The surface this antibody Fv covers is a stretch of helix and the adjoining loop on a bacterial RelE/ParE family toxin from a type II toxin-antitoxin system.

Target sequence: TGQKVFPKSLEDEVAVEINRLQYGLSPLRKTKAMNGLGQGVIEWVKNGKPAYRMVYVVGKKAVYVLHAFSKTSDGTPKSEEDTIKLRYKMLPKDF

Starting design: VH: QITLKESGPTLVKPTQTLTLTCTFSGFLKPTPIQLDSWIRQPPGKALEWLALISLKDIKINNPSLKSRLTVTKDTSKNQVVLTMTNMDPVDTATYYCARMQSIDALEYWGQGTLVTVSS VL: DIQMTQSPSSLSTSVGDRVTITCRASQGILSQLAWYQQKPGKAPKLLIYEASKLHSGVASRFSGSGSGTDFTFTISSLQPEDVATYFCQQDYNLVFTFGQGTKLEIK

Co-folded model of the target and the binder:
């Protein structure tokens, strides 16, 4: 139930990313497709200590952020994947 | 092979409203980017970005001029229109329209139109 | 607003010389910087985008490098047709801003 709070500078960077994605521009950081978690699900990657991930889909009229989390190990923990899957199911029917 | 051309008045008086039209002609494959911008350049000075409008009709104005600027588009006429209110002699500049089409950069520019603001 | 500061404001050098122009952003912009060439009475022409990517049809003597806040534009061997004013521009946050320009002349 406790959600991690991103640092303010990271929140600002993610806001810039989302705005650019809405205009169809390229992501500014590396991304990975994660279609096993839902069609069109993309993971945005910021490496570092800690590393950060932001998971989204680009819909017809909006960009939907499904999850954001920090990482301390390789791979995406099952709890994070479960959250992504749940929120993908909550998307508008024709997003 | 796309061509942009600015049109509108070349002389306006202080306090008047400037309306400029950018007309696109030629053919390019559709892309999801298609961002159209207005940029101005006072004689001998730096370029200043004014506003942009996206394919999805999302708009951003330069914050320093935001209340003075309106940008609209008419895709049926292949036109983007800039309106700038309360013109002042410091607004004398060459006004350009420009487009981001296939890359994240202003690939295509109009020739520009000089707008002089004087009494 | 992200301010873009170019250096130098003007530069006079010889055909065949290496030309270096710098551009500094007031905050990090990753690699979201473009370089334009503008000749008198003409619109700017895109040379380089995303800091270092050469636009189609642009001569290979032009190059760019840098990331974050510090960026460099280089002409490896100046040619007579390169006399122009050069501008950097950021597209990081979609409130685009340009450097003040560098006027390049031949001695």
């Amino acid at each position: 139930t406790g959600q991690k709070v991103f640092p303010k500078s990271l929140e600002d960077e993610v806001a810039v990313e989302i705005n650019r994605l809405q205009y169809g521009l390229s992501p500014l950081r590396k991304t990975k497709a994660m279609n096993g978690l839902g069609q069109g699900v993309i993971e945005w990657v910021k490496n570092g200590k800690p590393a950060y991930r932001m998971v989204y889909v680009v819909g017809k009229k909006a960009v939907y952020v499904l999850h954001a989390f920090s990482k301390t190990s390789d791979g995406t923990p099952k709890s994070e994947e479960d959250t992504i899957k749940l929120r993908y199911k909550m998307l508008p029917k024709d997003f | 092979q796309i061509t942009l051309k600015e049109s509108g008045p070349t002389l306006v008086k202080p306090t008047q409203t400037l309306t400029l039209t950018c007309t696109f002609s030629g053919f390019l494959k559709p892309t999801p980017i298609q961002l159209d911008s207005w940029i101005r350049q006072p004689p001998g000075k730096a370029l200043e970005w004014l506003a942009l409008i996206s394919l999805k009709d999302i708009k951003i104005n330069n914050p320093s001029l935001k209340s003075r600027l309106t940008v609209t588009k008419d895709t049926s006429k292949n036109q983007v229109v800039l309106t700038m209110t309360n013109m002042d002699p410091v607004d004398t500049a060459t006004y350009y329209c420009a487009r981001m089409q296939s890359i994240d950069a202003l690939e295509y520019w109009g020739q520009g139109t000089l707008v002089t603001v004087s009494s | 607003d992200i301010q873009m500061t170019q250096s130098p404001s003007s530069l006079s050098t010889s055909v065949g010389d290496r030309v270096t122009i710098t551009c500094r952003a007031s905050q990090g912009i990753l690699s979201q910087l473009a370089w334009y060439q503008q000749k008198p009475g003409k619109a700017p022409k895109l040379l380089i985008y995303e800091a270092s990517k050469l636009h189609s049809g642009v001569a290979s003597r032009f190059s760019g490098s840098g990331s974050g806040t510090d960026f460099t534009f280089t002409i490896s061997s100046l040619q007579p047709e390169d006399v122009a004013t050069y501008f950097c521009q950021q597209d990081y946050n979609l409130v685009f801003t340009f450097g003040q320009g560098t006027k390049l002349e031949i001695k």

Binder residues carry H: or L: for the heavy or light chain, target residues have no prefix, and numbering is sequential along each chain. At the start, the heavy chain surrounds Y23, the light chain lies over V16 and L28, and H:D104 and L:D91 form salt bridges with R20. All structures here, and every verdict on whether binding rises, falls or holds, are computed rather than measured. Each candidate is built from and compared with the reference, the best design so far.

Q: What happens with H:K56Y and L:Y92V together?

A: The candidate is expected to be a much weaker binder. In the reference, H:K56 only grazes Q22, G59 and K60, while L:Y92 in CDR-L3 rests against V16 and L28. The candidate cannot be placed reliably. Valine may cover that nonpolar pair poorly, but either replacement could be responsible.

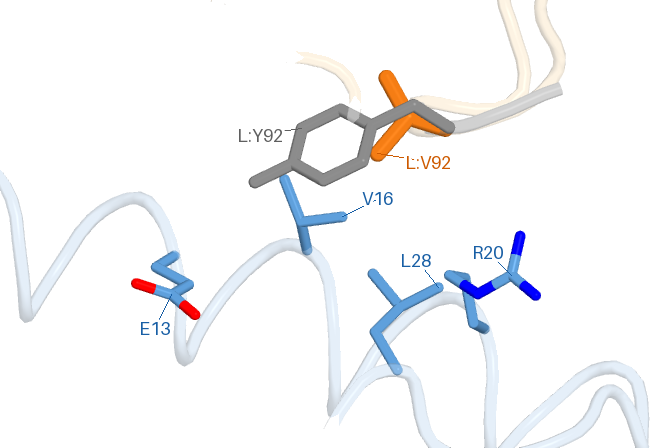
L:Y92V overlaid on the reference pose near E13, V16, R20 and L28, with the old side chain gray, the new one orange and target residues blue. Dashes in these pictures mark polar contacts in a single prediction; some don't hold up in repeat predictions, and the text doesn't count them.

Q: How does H:I58M fare?

A: It is computed to be strongly favorable and becomes the reference. Isoleucine at this CDR-H2 position contacts Y23, whereas methionine reaches Q22 as well. Its longer, unbranched side chain probably fits the end of the helix better.

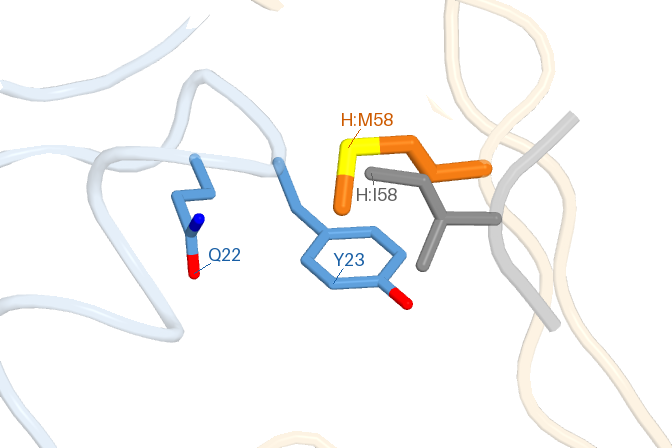
H:I58M beside Q22 and Y23.

Q: What follows from H:K59D with L:L94S?

A: A weaker binder is expected. H:K59 makes a backbone hydrogen bond to Y23, which the aspartate only brushes. Serine at L:94 keeps Y23 and hydrogen-bonds to N19, but gives up leucine's packing against N19 and L25. Elsewhere, H:M100 gains L25 and H:M58 loses Q22. The new contacts apparently do not repay the losses.

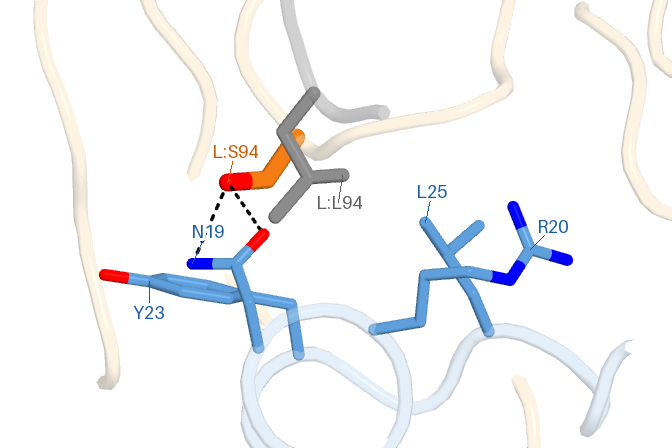
L:L94S among N19, R20, Y23 and L25.

Q: How do H:M58W and L:Y92Q compare with the reference?

A: They are computed to be highly unfavorable. A bulky ring replaces the methionine against Q22 and Y23, and a polar amide replaces the tyrosine over V16 and L28. Either could spoil the fit, and no dependable structure emerges to show which.

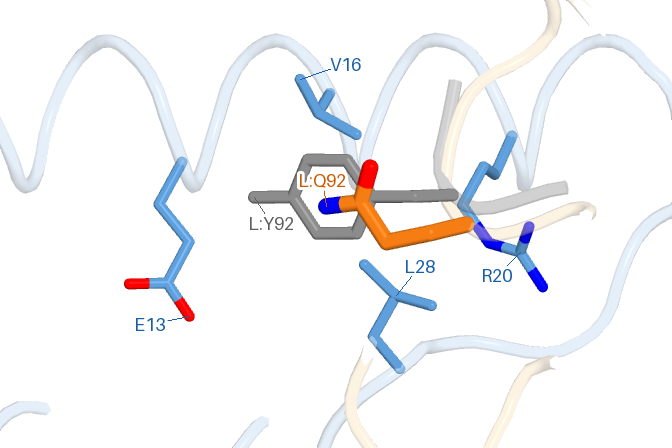
L:Y92Q with E13, V16, R20 and L28.

Q: What does H:M58R do?

A: Predicted binding is about the same, so methionine stays. Arginine keeps Q22 and Y23 and adds a hydrogen bond to the K61 backbone. A long, flexible side chain, which both residues offer, may be what matters here.

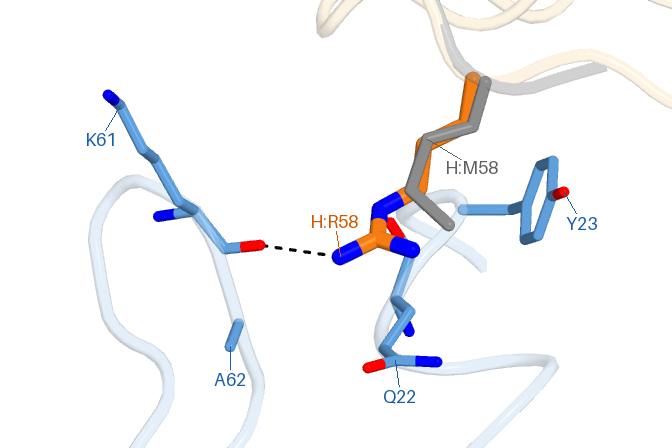
H:M58R near Q22, Y23, K61 and A62.

Q: What is the effect of H:L35D plus L:L30F?

A: This pair is expected to bind far more weakly. H:L35 in CDR-H1 lies against Y23, and L:L30 in CDR-L1 against L28. The new arrangement is uncertain, but burying a charge beside Y23 or crowding L28 could each be costly.

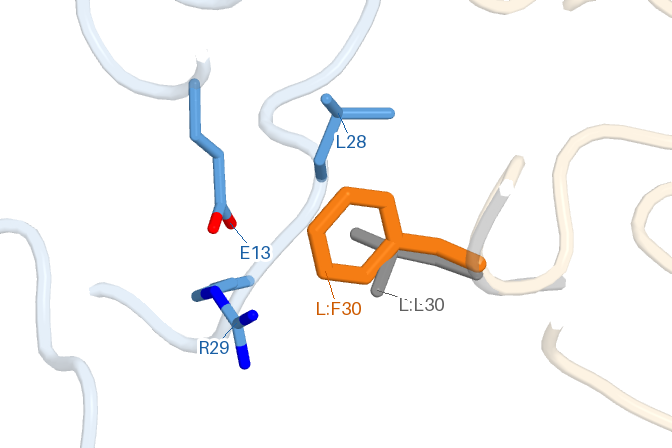
L:L30F overlaid on the reference pose near E13, L28 and R29.

Q: Where do H:I33V and H:I60E leave the design?

A: They are computed to be roughly neutral and are not kept. H:33 stays at the fringe of G24 and L25, and glutamate at H:60 meets Y23 as isoleucine does. L:L94 trades L25 for R20, so overall coverage changes little.

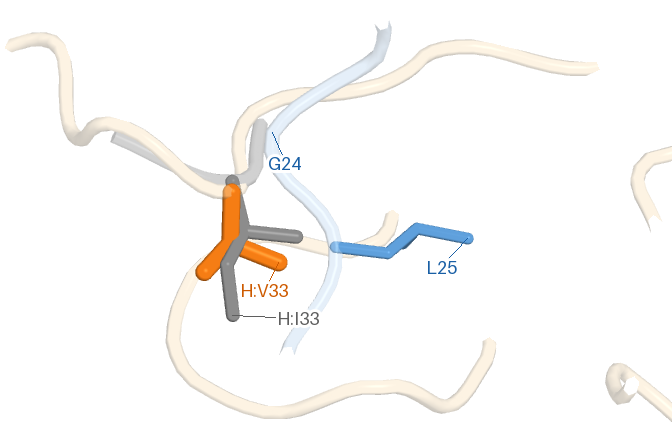
H:I33V beside G24 and L25.

Q: What comes of L:Y92L alone?

A: The replacement is computed to be unfavorable. Leucine retains the contacts with V16 and L28 and the backbone hydrogen bond to R20, so the contacts do not explain the drop. Tyrosine's flat ring may simply fit better.

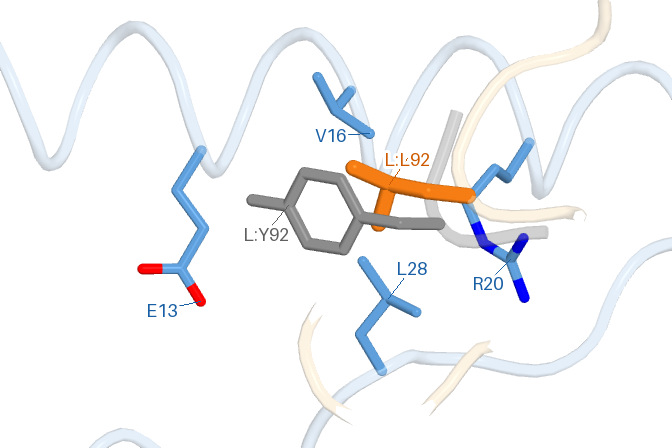
L:Y92L with E13, V16, R20 and L28.

Q: How does the design respond to L:Q32E?

A: It is expected to be a much weaker binder, and its position on the target is unresolved. L:Q32 in CDR-L1 sits against L28. Glutamate has nearly the same shape, which suggests that a negative charge is poorly tolerated beside this nonpolar residue.

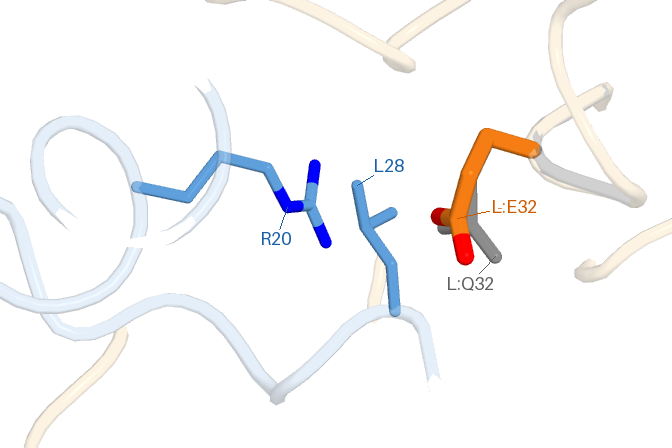
L:Q32E overlaid on the reference pose near R20 and L28.

Q: What results from H:I60S with L:D91P?

A: A stronger binder is expected, and both replacements enter the reference. Serine still contacts Y23. Proline gives up the salt bridge to R20 but keeps the backbone hydrogen bond. H:M100 gains L25 and L:L94 gains R20, while H:D104 loses L25, and hydrogen bonds from H:D104 to the S26 backbone and H:K56 to the G59 backbone disappear. Proline may stiffen CDR-L3 in a useful shape, though neither replacement is tested alone.

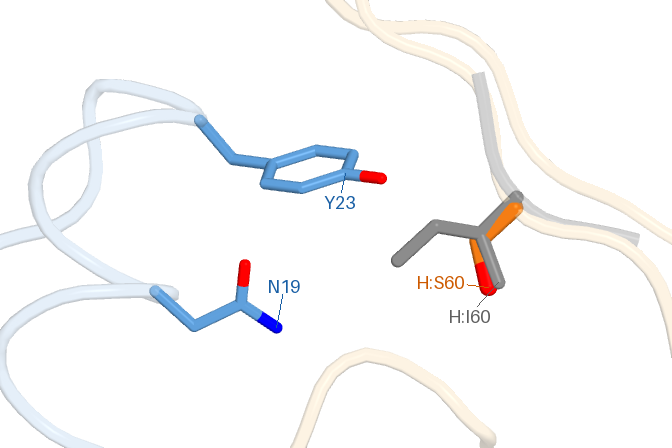
H:I60S beside N19 and Y23.

Q: What about L:P91E together with L:Y92W?

A: The combination is computed to be unfavorable. Glutamate restores a salt bridge to R20, and H:I33 gains L25, but both replaced positions lose their backbone hydrogen bonds to R20. Tryptophan keeps V16 and leaves L28. The added ion pair seems not to offset the altered fit of the loop.

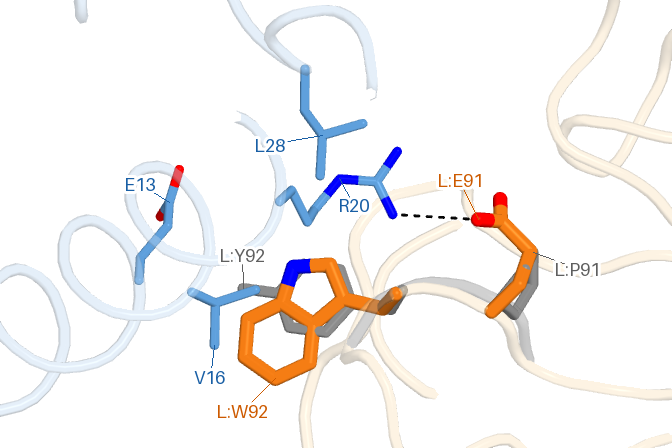
L:P91E and L:Y92W with E13, V16, R20 and L28.

Q: How does L:Y92E turn out?

A: Much weaker binding is predicted, with no trustworthy placement. Tyrosine spans V16 and L28 while its backbone bonds to R20. A carboxylate offers little nonpolar surface and is probably costly to strip of water here.

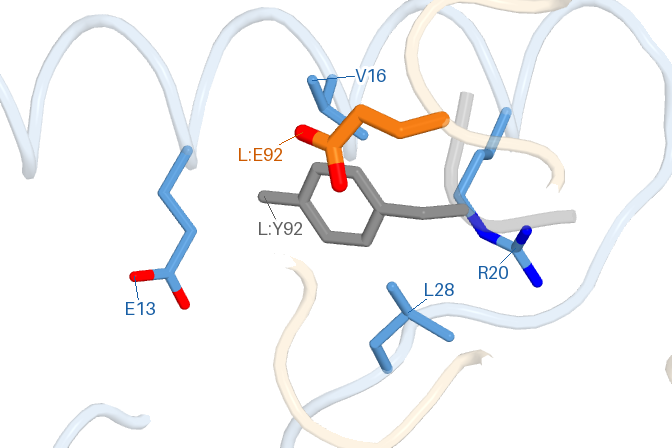
L:Y92E overlaid on the reference pose near E13, V16, R20 and L28.

Q: What does L:L94Y bring?

A: It is computed to be strongly unfavorable. Leucine nestles against N19, R20 and Y23. The rigid, larger tyrosine may not fit there, although the modelled complex is too uncertain to confirm this.

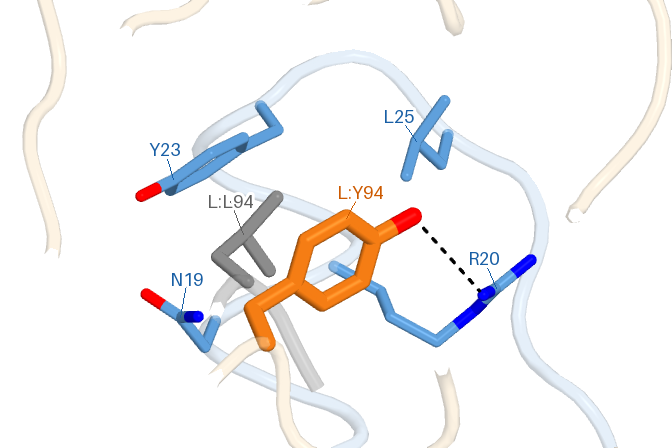
L:L94Y among N19, R20, Y23 and L25.

Q: How do H:K59V and L:L94M perform?

A: Expected binding hardly moves, and the reference stands. Valine preserves the hydrogen bond to Y23, which comes from the backbone and needs no lysine. Methionine keeps Y23 and exchanges N19 and R20 for L25, apparently an even trade.

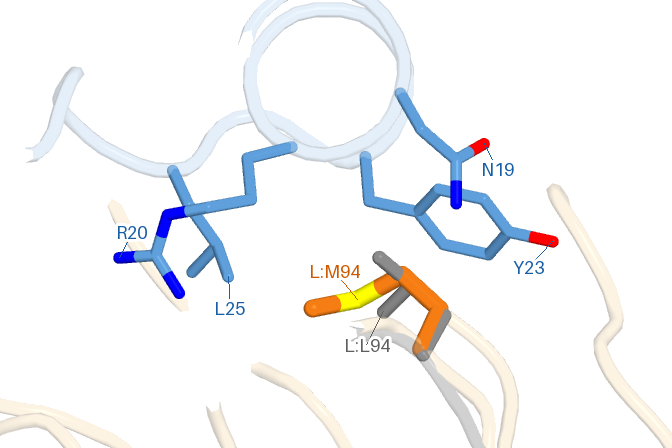
L:L94M among N19, R20, Y23 and L25.

Q: What changes with H:D104E and L:N93D?

A: The pair is computed to be about neutral and is not carried forward. Glutamate in CDR-H3 maintains the R20 salt bridge and reaches L25, as H:I33 now does too. L:93 loses only a glancing contact with V16.

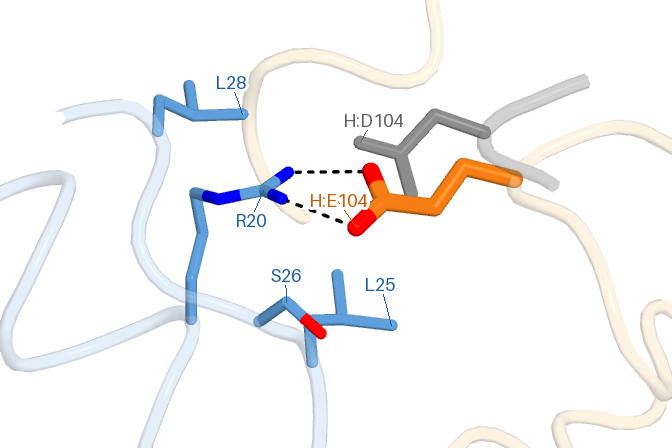
H:D104E near R20, L25, S26 and L28.

Q: What is the verdict on L:L94Q?

A: It is expected to bind about as well, so leucine remains. Glutamine keeps Y23 and hydrogen-bonds to N19, and H:K56 gains G24. Against that, H:S60 loses Y23, and R20 loses its packing with L:94 and its bonds to the L:P91 and L:Y92 backbones. Gains and losses seem to cancel.

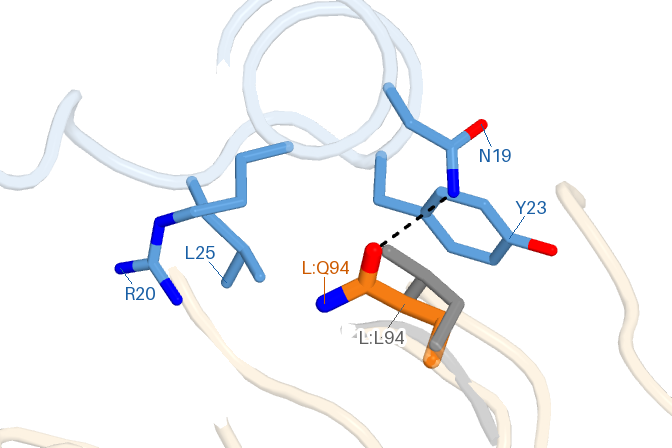
L:L94Q among N19, R20, Y23 and L25.

Q: How does H:I33R combined with L:N93T fare?

A: The candidate is computed to be favorable and becomes the reference. Arginine settles against L25, which isoleucine only skims, while L:93 remains marginal to V16. Yet arginine also brings a like charge near R20, and L:P91 and L:Y92 lose their backbone bonds to R20. The contacts do not clearly explain the gain, and the credit belongs to the pair.

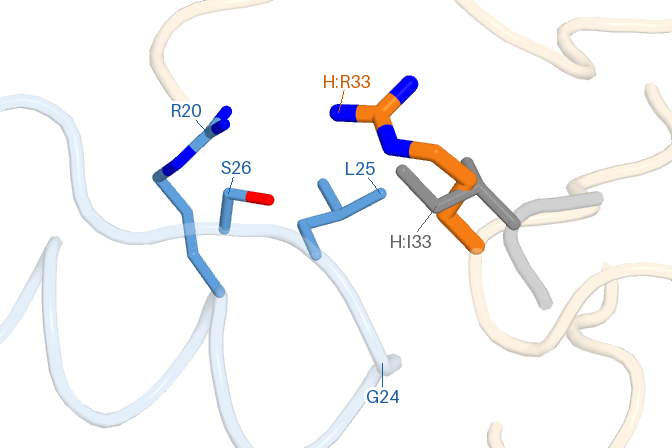
H:I33R near R20, G24, L25 and S26.

Q: What happens when H:R33L joins L:Y92V?

A: A far weaker binder is expected. Leucine keeps L25 and removes the like charge, while valine holds L28 but loses V16. Backbone bonds to R20 return at L:91 and L:92, and L:L30 gains R29. Uncovering V16 is a plausible cause, though H:R33L may contribute.

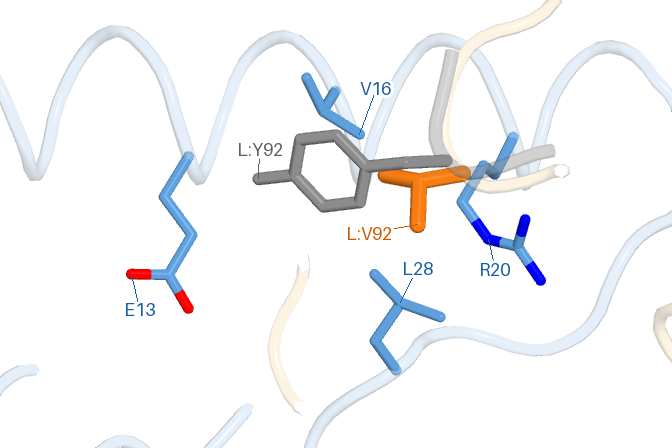
L:Y92V with E13, V16, R20 and L28.

The best design overall carries H:I33R, H:I58M, H:I60S, L:D91P and L:N93T. Its interface is modelled with confidence, and it is expected to be a much stronger binder than the start.

Final design: VH: QITLKESGPTLVKPTQTLTLTCTFSGFLKPTPRQLDSWIRQPPGKALEWLALISLKDMKSNNPSLKSRLTVTKDTSKNQVVLTMTNMDPVDTATYYCARMQSIDALEYWGQGTLVTVSS VL: DIQMTQSPSSLSTSVGDRVTITCRASQGILSQLAWYQQKPGKAPKLLIYEASKLHSGVASRFSGSGSGTDFTFTISSLQPEDVATYFCQQPYTLVFTFGQGTKLEIK

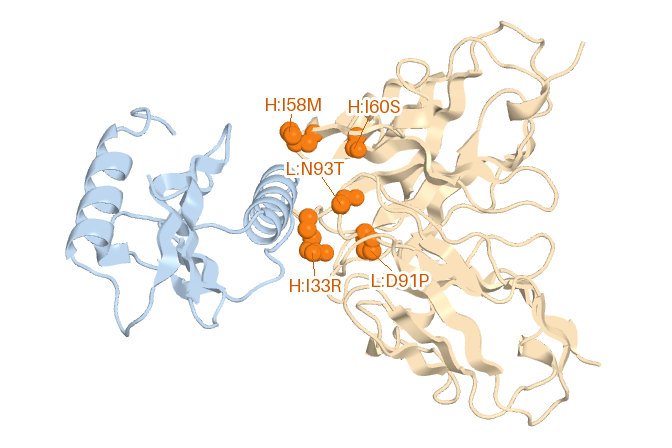
The whole final complex, with the target pale blue, the binder pale orange and side chains that differ from the start as orange spheres.

The predictions favor a binder that encloses Y23 and covers V16, L25 and L28. Around Y23, that means retaining H:L35, H:L52 and H:S54, with a long, flexible methionine or arginine at H:58 to reach Q22. Over V16 and L28 they favor tyrosine at L:92, since every candidate replacing it fares worse. L:94 accepts leucine, methionine or glutamine, and either acidic residue at H:104 pairs with R20. L:P91 with H:S60, and H:R33 with L:T93, are favored as pairs. The predictions argue against a negative charge at L:32 or L:92 and tyrosine at L:94, and, less certainly, against aspartate at H:35, serine at L:94 and large rings at H:58 or L:30.